# Mutating a minibinder against a SufE family protein

The target was a SufE family protein from a Chloroflexota bacterium.

Target sequence: MLACQLSSGNQAPVDNVPEPLIQILEELDSLDRVERAQYLLEMSDDFEEVPEEIATRPFPENRRVPKCESEAFIWAQDRDDGTLKFHYAVENPLGISARAMSVILDETMSGQPLDQVASVPPDIVHRIFGRQLSMGKGEGLAAMVELTSFEARQKLRGR

Starting binder sequence: MKLTFEEKRKIIIEILREMGKENKEIKEFVEKKDFNNKELIKILAKHYKKYKKKIDEVLDLLI

This is the structural model for those sequences.
Amino acid sequence: MLACQLSSGNQAPVDNVPEPLIQILEELDSLDRVERAQYLLEMSDDFEEVPEEIATRPFPENRRVPKCESEAFIWAQDRDDGTLKFHYAVENPLGISARAMSVILDETMSGQPLDQVASVPPDIVHRIFGRQLSMGKGEGLAAMVELTSFEARQKLRGR
Amino acid sequence: MKLTFEEKRKIIIEILREMGKENKEIKEFVEKKDFNNKELIKILAKHYKKYKKKIDEVLDLLI
Repeated sequence: MLACQLSSGNQAPVDNVPEPLIQILEELDSLDRVERAQYLLEMSDDFEEVPEEIATRPFPENRRVPKCESEAFIWAQDRDDGTLKFHYAVENPLGISARAMSVILDETMSGQPLDQVASVPPDIVHRIFGRQLSMGKGEGLAAMVELTSFEARQKLRGR
Repeated sequence: MKLTFEEKRKIIIEILREMGKENKEIKEFVEKKDFNNKELIKILAKHYKKYKKKIDEVLDLLI
């Protein structure tokens, strides 16, 4: 226990978050602005919209991400192992940031321990997209993180 | 106060045209008119050191 206390003196409390998220955040931290844009564009190209067995258009308003320019929606599907599989829709096909965020959240949160998913702070958006992120875009992207974490929190409370 | 995605693309094209006044490769690129986002980021990366401020503006609109 003393070794843990000595090593934790200057670290932020992000160590209770999914390991795949830590890995992606570290990759993004190493990139300049152009490299980050290339990475995010490639992620956005991997976006797969919510399957029709989960939801079809028109999407329900109770799944809408508030303040999202690209009109994002979120679903959480129960998995047999007690974790969640996250699904997203983004109505605007030009919404690179929302589509990239959807892919990142799915790849780093789906199938992960619920207590870790529930602990992810929405301020990771600034590590993903950079500190220059506009206020309006930042609010919608942060809401995507908050609602994803909220689904895990609700699942934990229903246990 | 909030720009549409079409308005953002128009501004991106205007910024590219300004750089194209001084750079033949960028001029030819923007005149092509049917470029995709991968092609756009590739040419921005090539010219990033010279046009950093303008390219940062494009990236802010694009991403």

All structures and effects on binding below were computed, so they are plausible predictions rather than measurements.

## Mutant 1: I41L/Y48R

I41L/Y48R was predicted to improve binding. On binder helix 3, Tyr48 had rested against target Val34. Arg48 kept that contact and added salt bridges to target Asp32 and Glu35. The binder's Leu41, like the isoleucine before it, lay against target Ala37, Gln38 and Leu41. The new charge pairing seemed the likelier source of the gain, though the mutations came together. This mutant became the template, the best design so far and the basis for further mutations.

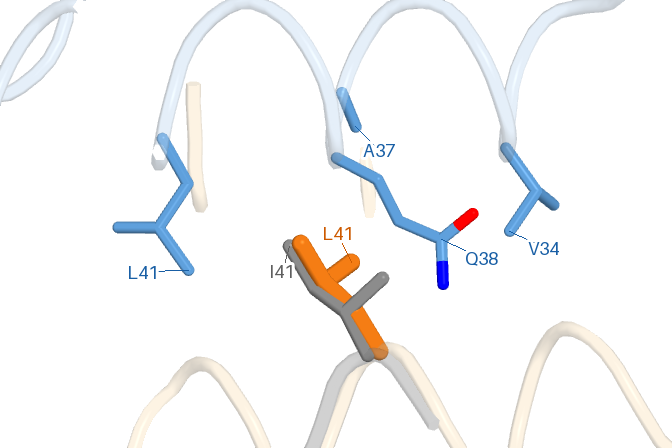
I41L beside target Val34, Ala37, Gln38 and Leu41, with the old side chain gray, the new one orange and target residues blue. The close-ups each come from a single predicted structure, whose polar contacts are dashed; the text goes by what most predictions agree on, which may be fewer bonds.

## Mutant 2: L40I/R48Y

The predicted effect of L40I/R48Y was weaker binding. Binder position 40, on helix 3, had no lasting target contact with either residue. Restoring Tyr48 removed the salt bridges to target Asp32 and Glu35, suggesting that this acidic patch preferred a positive partner. Binder Leu62 also left target Ile96, and binder Ile63 lost its backbone hydrogen bond to target Ser97. The template was kept.

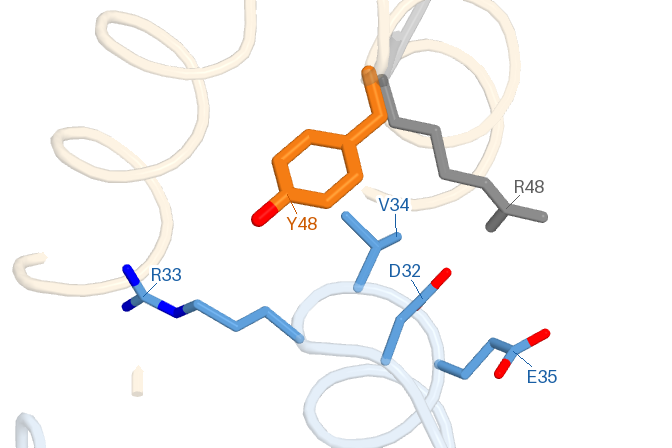
R48Y beside target Asp32, Arg33, Val34 and Glu35.

## Mutant 3: N37D/E39Q/R48Y/I63E

Within the binder, N37D/E39Q/R48Y/I63E greatly decreased predicted affinity. The binder's C-terminal Ile63 had nestled against target Ala37, Ile96 and Phe129, whereas Glu63 kept only a backbone hydrogen bond to target Lys137. A carboxylate presumably suited that nonpolar patch poorly.

The binder also shifted: Tyr48 again lacked the salt bridges, and position 37 moved from target Leu41 to Ile96, while position 39 stayed off the interface. No single mutation could be blamed, and none was kept.

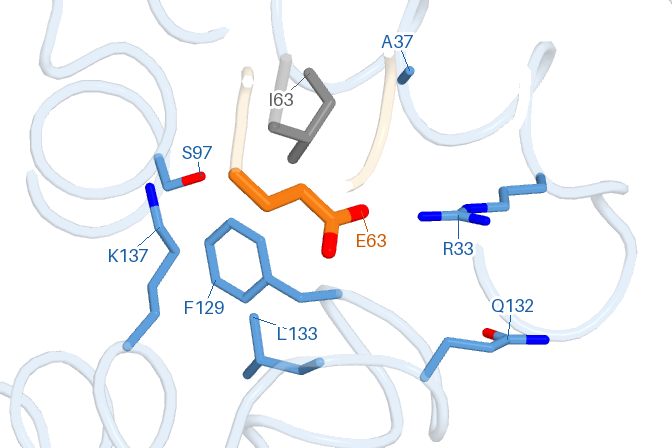
I63E among target residues including Ala37, Ser97, Phe129 and Lys137.

## Mutant 4: V30A/H47Y

Following V30A/H47Y, predicted binding was essentially unaltered. Binder positions 30, on helix 2, and 47, on helix 3, made no persistent target contact before or after, which may explain why the changes in size were tolerated. The template stayed as it was.

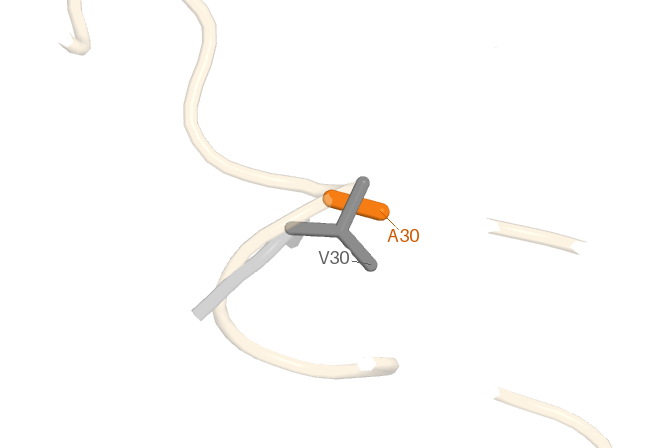
V30A, with no target residue near enough to be drawn.

## Mutant 5: M19L/K38E

M19L/K38E looked like a large loss for predicted binding. Binder Lys38, on helix 3, had leaned on target Leu41 and formed salt bridges with target Glu42 and Asp45. Glu38 only grazed that leucine and was probably repelled by the acids. Binder Arg48 also lost its salt bridges and came near the like-charged target Arg33. Position 19, on binder helix 1, stayed off the interface, although an indirect effect remained possible. Neither mutation was retained.

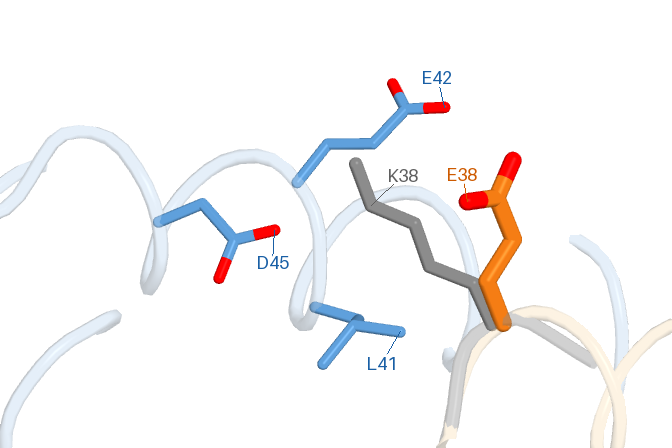
K38E beside target Leu41, Glu42 and Asp45.

## Mutant 6: I12R/K24P/K38H/K42D

I12R/K24P/K38H/K42D was predicted to strengthen binding. Binder His38 gave up lysine's salt bridges but lay against target Leu41 and Glu42 and hydrogen-bonded to Asp45. A turn along helix 3, binder Asp42 formed a hydrogen bond with target Gln38, which Lys42 had only brushed. Binder positions 12 and 24, on helices 1 and 2, had no regular target partner.

A closer polar fit along helix 3 may have outweighed the loss of binder Ile63's backbone hydrogen bond to target Ser97, but no mutation was tested alone. All four entered the template.

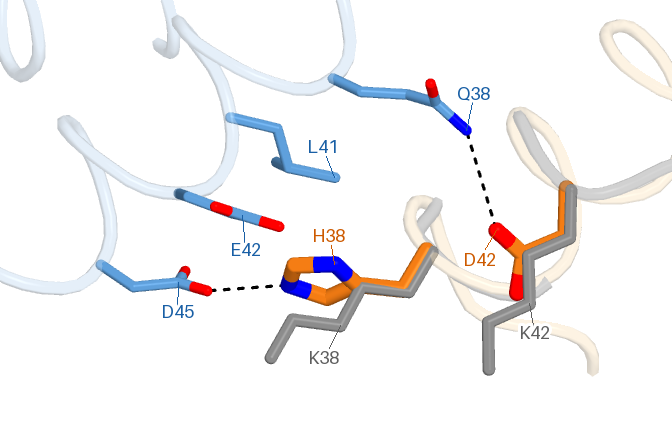
K38H/K42D beside target Gln38, Leu41, Glu42 and Asp45.

## Mutant 7: L59R/I63A

The computed effect of L59R/I63A was much weaker binding. Binder Leu59, on helix 4, had covered target Arg33 and Val34, while binder Ile63 met target Ala37, Ile96 and Phe129. The mutant could not be placed reliably, so its contacts were unknown. Putting a positive charge beside target Arg33 while shrinking a hydrophobic anchor plausibly caused the loss. The template was unchanged.

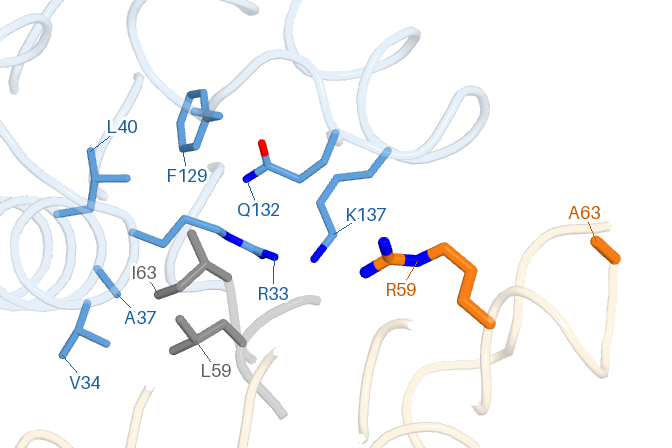
L59R/I63A laid onto the template's pose, near target Arg33, Val34, Ala37 and Phe129.

## Mutant 8: K27L/V58I

The K27L/V58I change left the binder's predicted affinity about the same. Neither binder position 27, on helix 2, nor 58, on helix 4, engaged the target consistently in either form, so the new hydrophobic side chains apparently added nothing to the interface. They were not carried forward.

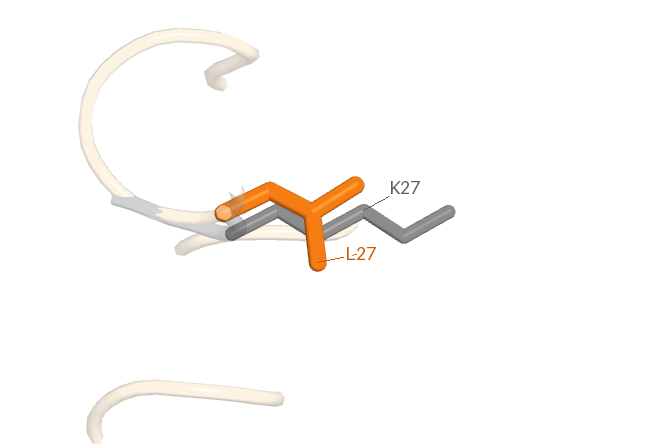
K27L, with no target residue within drawing distance.

## Mutant 9: L41I/L59Y/D60H/I63M

Following L41I/L59Y/D60H/I63M, predicted binding was sharply reduced, and no dependable bound arrangement emerged. In the template, binder Leu59 lay against target Arg33 and binder Asp60 formed a salt bridge with it. A bulky tyrosine and a mostly neutral histidine may have disrupted that grip, and flexible Met63 may have fitted the nonpolar patch less well. Binder Ile41 had been accommodated in the starting design, making it a less likely suspect. The template stood.

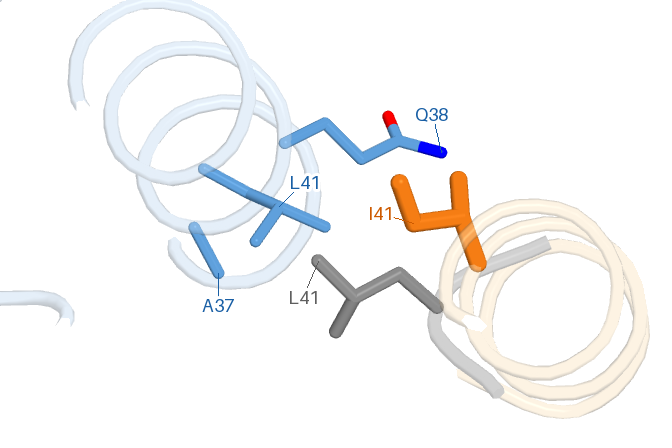
L41I laid onto the template's pose, beside target Ala37, Gln38 and Leu41.

## Mutant 10: N37D/H38E/D42K/I63E

N37D/H38E/D42K/I63E amounted to a major loss for predicted binding. The mutant's placement was uncertain, leaving only the old contacts as a guide. Binder Asp37 and Glu38 would have brought negative charge toward target Leu41 and its acidic neighbors. Binder Lys42 replaced the hydrogen-bond partner of target Gln38, and Glu63 again removed the hydrophobic terminal side chain. Any of these could have contributed, and all were discarded.

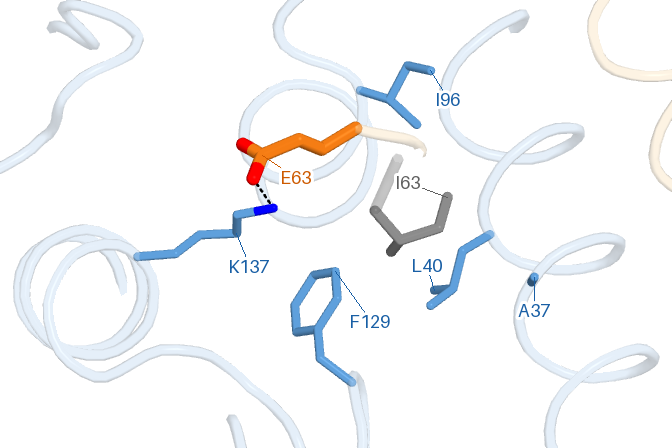
I63E near target Ala37, Leu40, Ile96, Phe129 and Lys137.

## Mutant 11: F5M/K8Y

F5M/K8Y was predicted to impair binding severely. On binder helix 1, Phe5 had spread across target loop residues Glu69, Asn92, Leu94 and Gly95, but Met5 reached only Leu94. Binder Lys8 had paired with target Glu69 while sitting near the like-charged Lys137, and Tyr8 found no stable partner. The helix seemed to have surrendered contacts without gaining any in exchange. The template was retained.

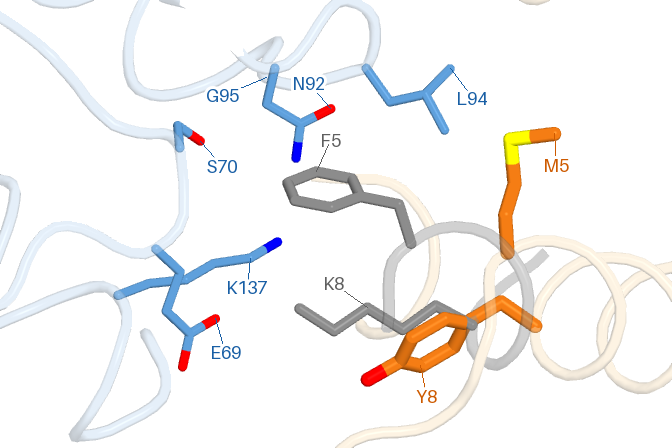
F5M/K8Y near target Glu69, Asn92, Leu94, Gly95 and Lys137.

## Mutant 12: A45Q/I63A

The expected effect of A45Q/I63A was far weaker binding. On binder helix 3, Gln45 settled against target Val34, which alanine had scarcely reached. Binder Ala63, however, only skimmed target Leu94, Ile96, Ser97 and Lys137, losing isoleucine's close packing and backbone hydrogen bond. A methyl group was probably too small for this site, though binder Arg48 also lost its salt bridge to target Glu35. Neither mutation was kept.

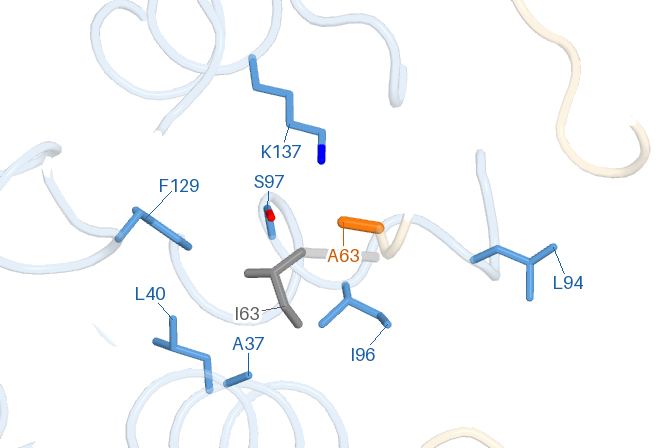
I63A among target residues including Ala37, Ile96, Phe129 and Lys137.

## Mutant 13: H38S/L62M

Within the binder, H38S/L62M lowered predicted affinity steeply, and the complex could not be modelled with confidence. Serine was perhaps too short to reproduce binder His38's contacts with target Leu41, Glu42 and Asp45. On helix 4, methionine may have disturbed the fit that binder Leu62 had made with target Ile96. The effects could not be separated, and the template remained in place.

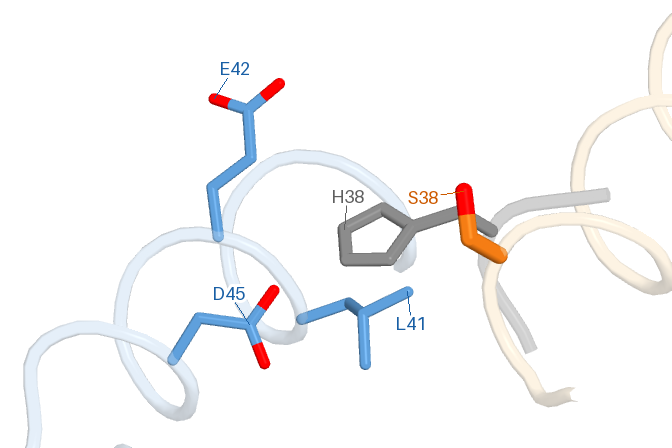
H38S beside target Leu41, Glu42 and Asp45.

## Mutant 14: F5D/R48K

Following F5D/R48K, predicted binding was enhanced. Binder Asp5 covered less of the target loops than phenylalanine, but it stayed against target Leu94 and hydrogen-bonded to Asn92, a bond Met5 had not supplied. Binder Lys48 left target Val34 yet preserved the salt bridges to Asp32 and Glu35, suggesting that charge mattered most there.

Elsewhere, binder Asp56 gained a backbone hydrogen bond to target Arg33, and binder Lys8 lost its apparently dispensable salt bridge to target Glu69. Neither mutation could be credited alone, and both joined the template.

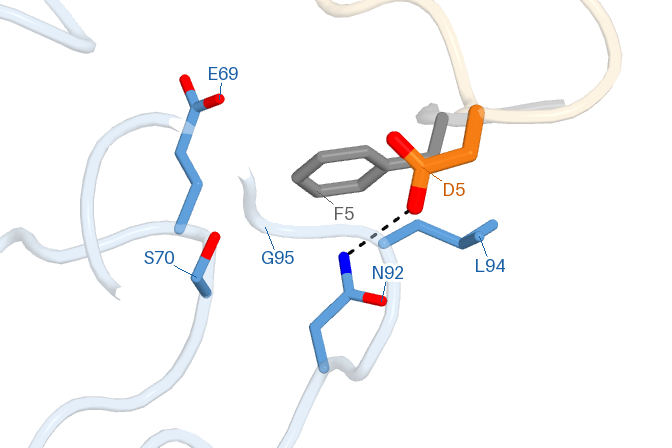
F5D beside target Glu69, Ser70, Asn92, Leu94 and Gly95.

## Mutant 15: L41Q/D56M

L41Q/D56M came out as a heavy loss for predicted binding, with no trustworthy placement on the target. Binder Leu41 had sat against target Ala37, Gln38 and Leu41, a largely nonpolar surface that probably suited glutamine poorly. On helix 4, binder Asp56 had held target Arg33 through packing, a backbone hydrogen bond and a salt bridge, the last of which methionine could not form. Both mutations were dropped.

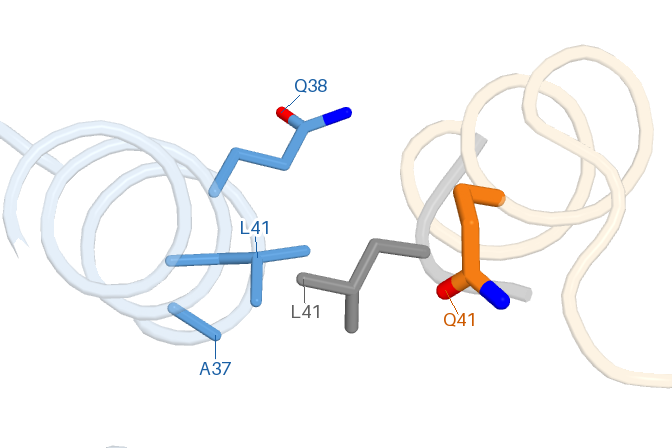
L41Q laid onto the template's pose, beside target Ala37, Gln38 and Leu41.

## Mutant 16: N37R/D56H

N37R/D56H was predicted to weaken binding. Binder Asn37 had touched only target Leu41, whereas Arg37 also reached target Leu94 and Ile96 and hydrogen-bonded to the Leu94 backbone. Binder His56 still lay against target Arg33 but lost the salt bridge and backbone hydrogen bond. That loss may have outweighed the arginine's added contacts. The template did not change.

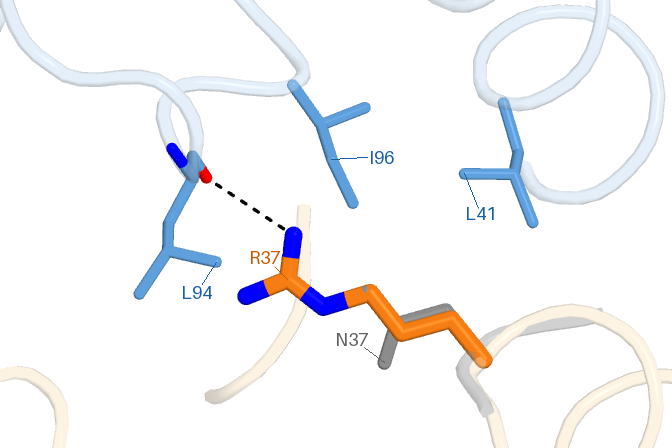
N37R beside target Leu41, Leu94 and Ile96.

## Mutant 17: N37D/L41M

The modelled result of N37D/L41M was weaker binding. Binder Asp37 still met target Leu41, and binder Met41 still met target Ala37, Gln38 and Leu41, so these contacts did not explain the decline. Elsewhere, binder Asp42 lost its hydrogen bond to target Gln38, and binder Lys48 and Leu59 adjusted their packing, which hinted at a subtly altered fit. Neither mutation was adopted.

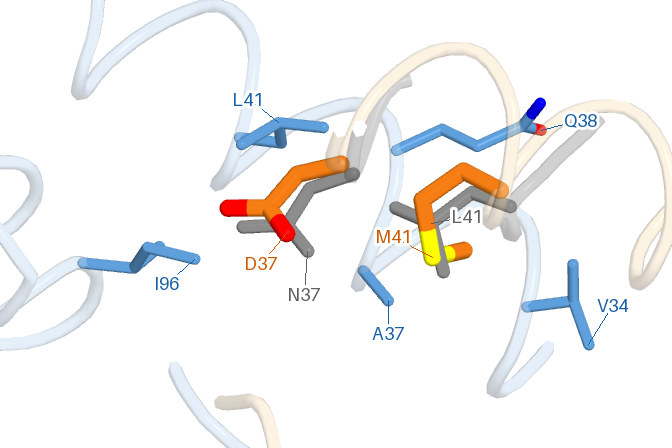
N37D/L41M near target Val34, Ala37, Gln38, Leu41 and Ile96.

## The final design

Mutant 14 was the best design overall, carrying F5D/I12R/K24P/K38H/I41L/K42D/Y48K relative to the start. Its predicted binding was far better than the starting binder's, and its interface was modelled confidently.

Final binder sequence: MKLTDEEKRKIRIEILREMGKENPEIKEFVEKKDFNNHELLDILAKHKKKYKKKIDEVLDLLI

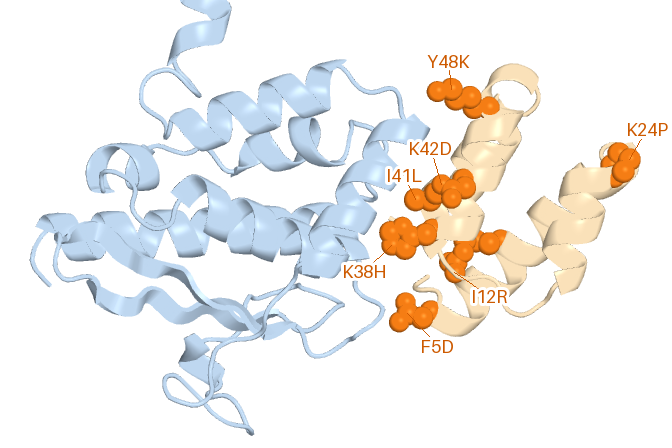
The whole final complex, with the target pale blue, the binder pale orange and side chains that differ from the start as orange spheres.

## What this target wanted from a binder

Binder helices 3 and 4 and the C-terminus carried most of the interface. Because mutations always came in groups, the preferences at single positions were inferred.

On helix 3, the predictions favored lysine or arginine at 48 for target Asp32 and Glu35, and leucine at 41 for target Ala37, Gln38 and Leu41. They also favored the binder's hydrogen-bonding His38 and Asp42, facing target Asp45 and Gln38, with neutral Asn37 alongside.

On helix 4 and beyond, they favored the binder's acidic Asp56 and Asp60 and nonpolar Leu59 around target Arg33, Leu62 against target Ile96, and a branched hydrophobic Ile63 against target Ala37, Ile96 and Phe129. On helix 1, position 5 suited either a broad aromatic ring or, as in the best design, an aspartate bonded to target Asn92.

The predictions disfavored mutants with an acidic or very short side chain at binder position 38, tyrosine at 48, alanine or glutamate at 63, or replacements for the residues gripping target Arg33. Mutants altered only away from the interface made little predicted difference.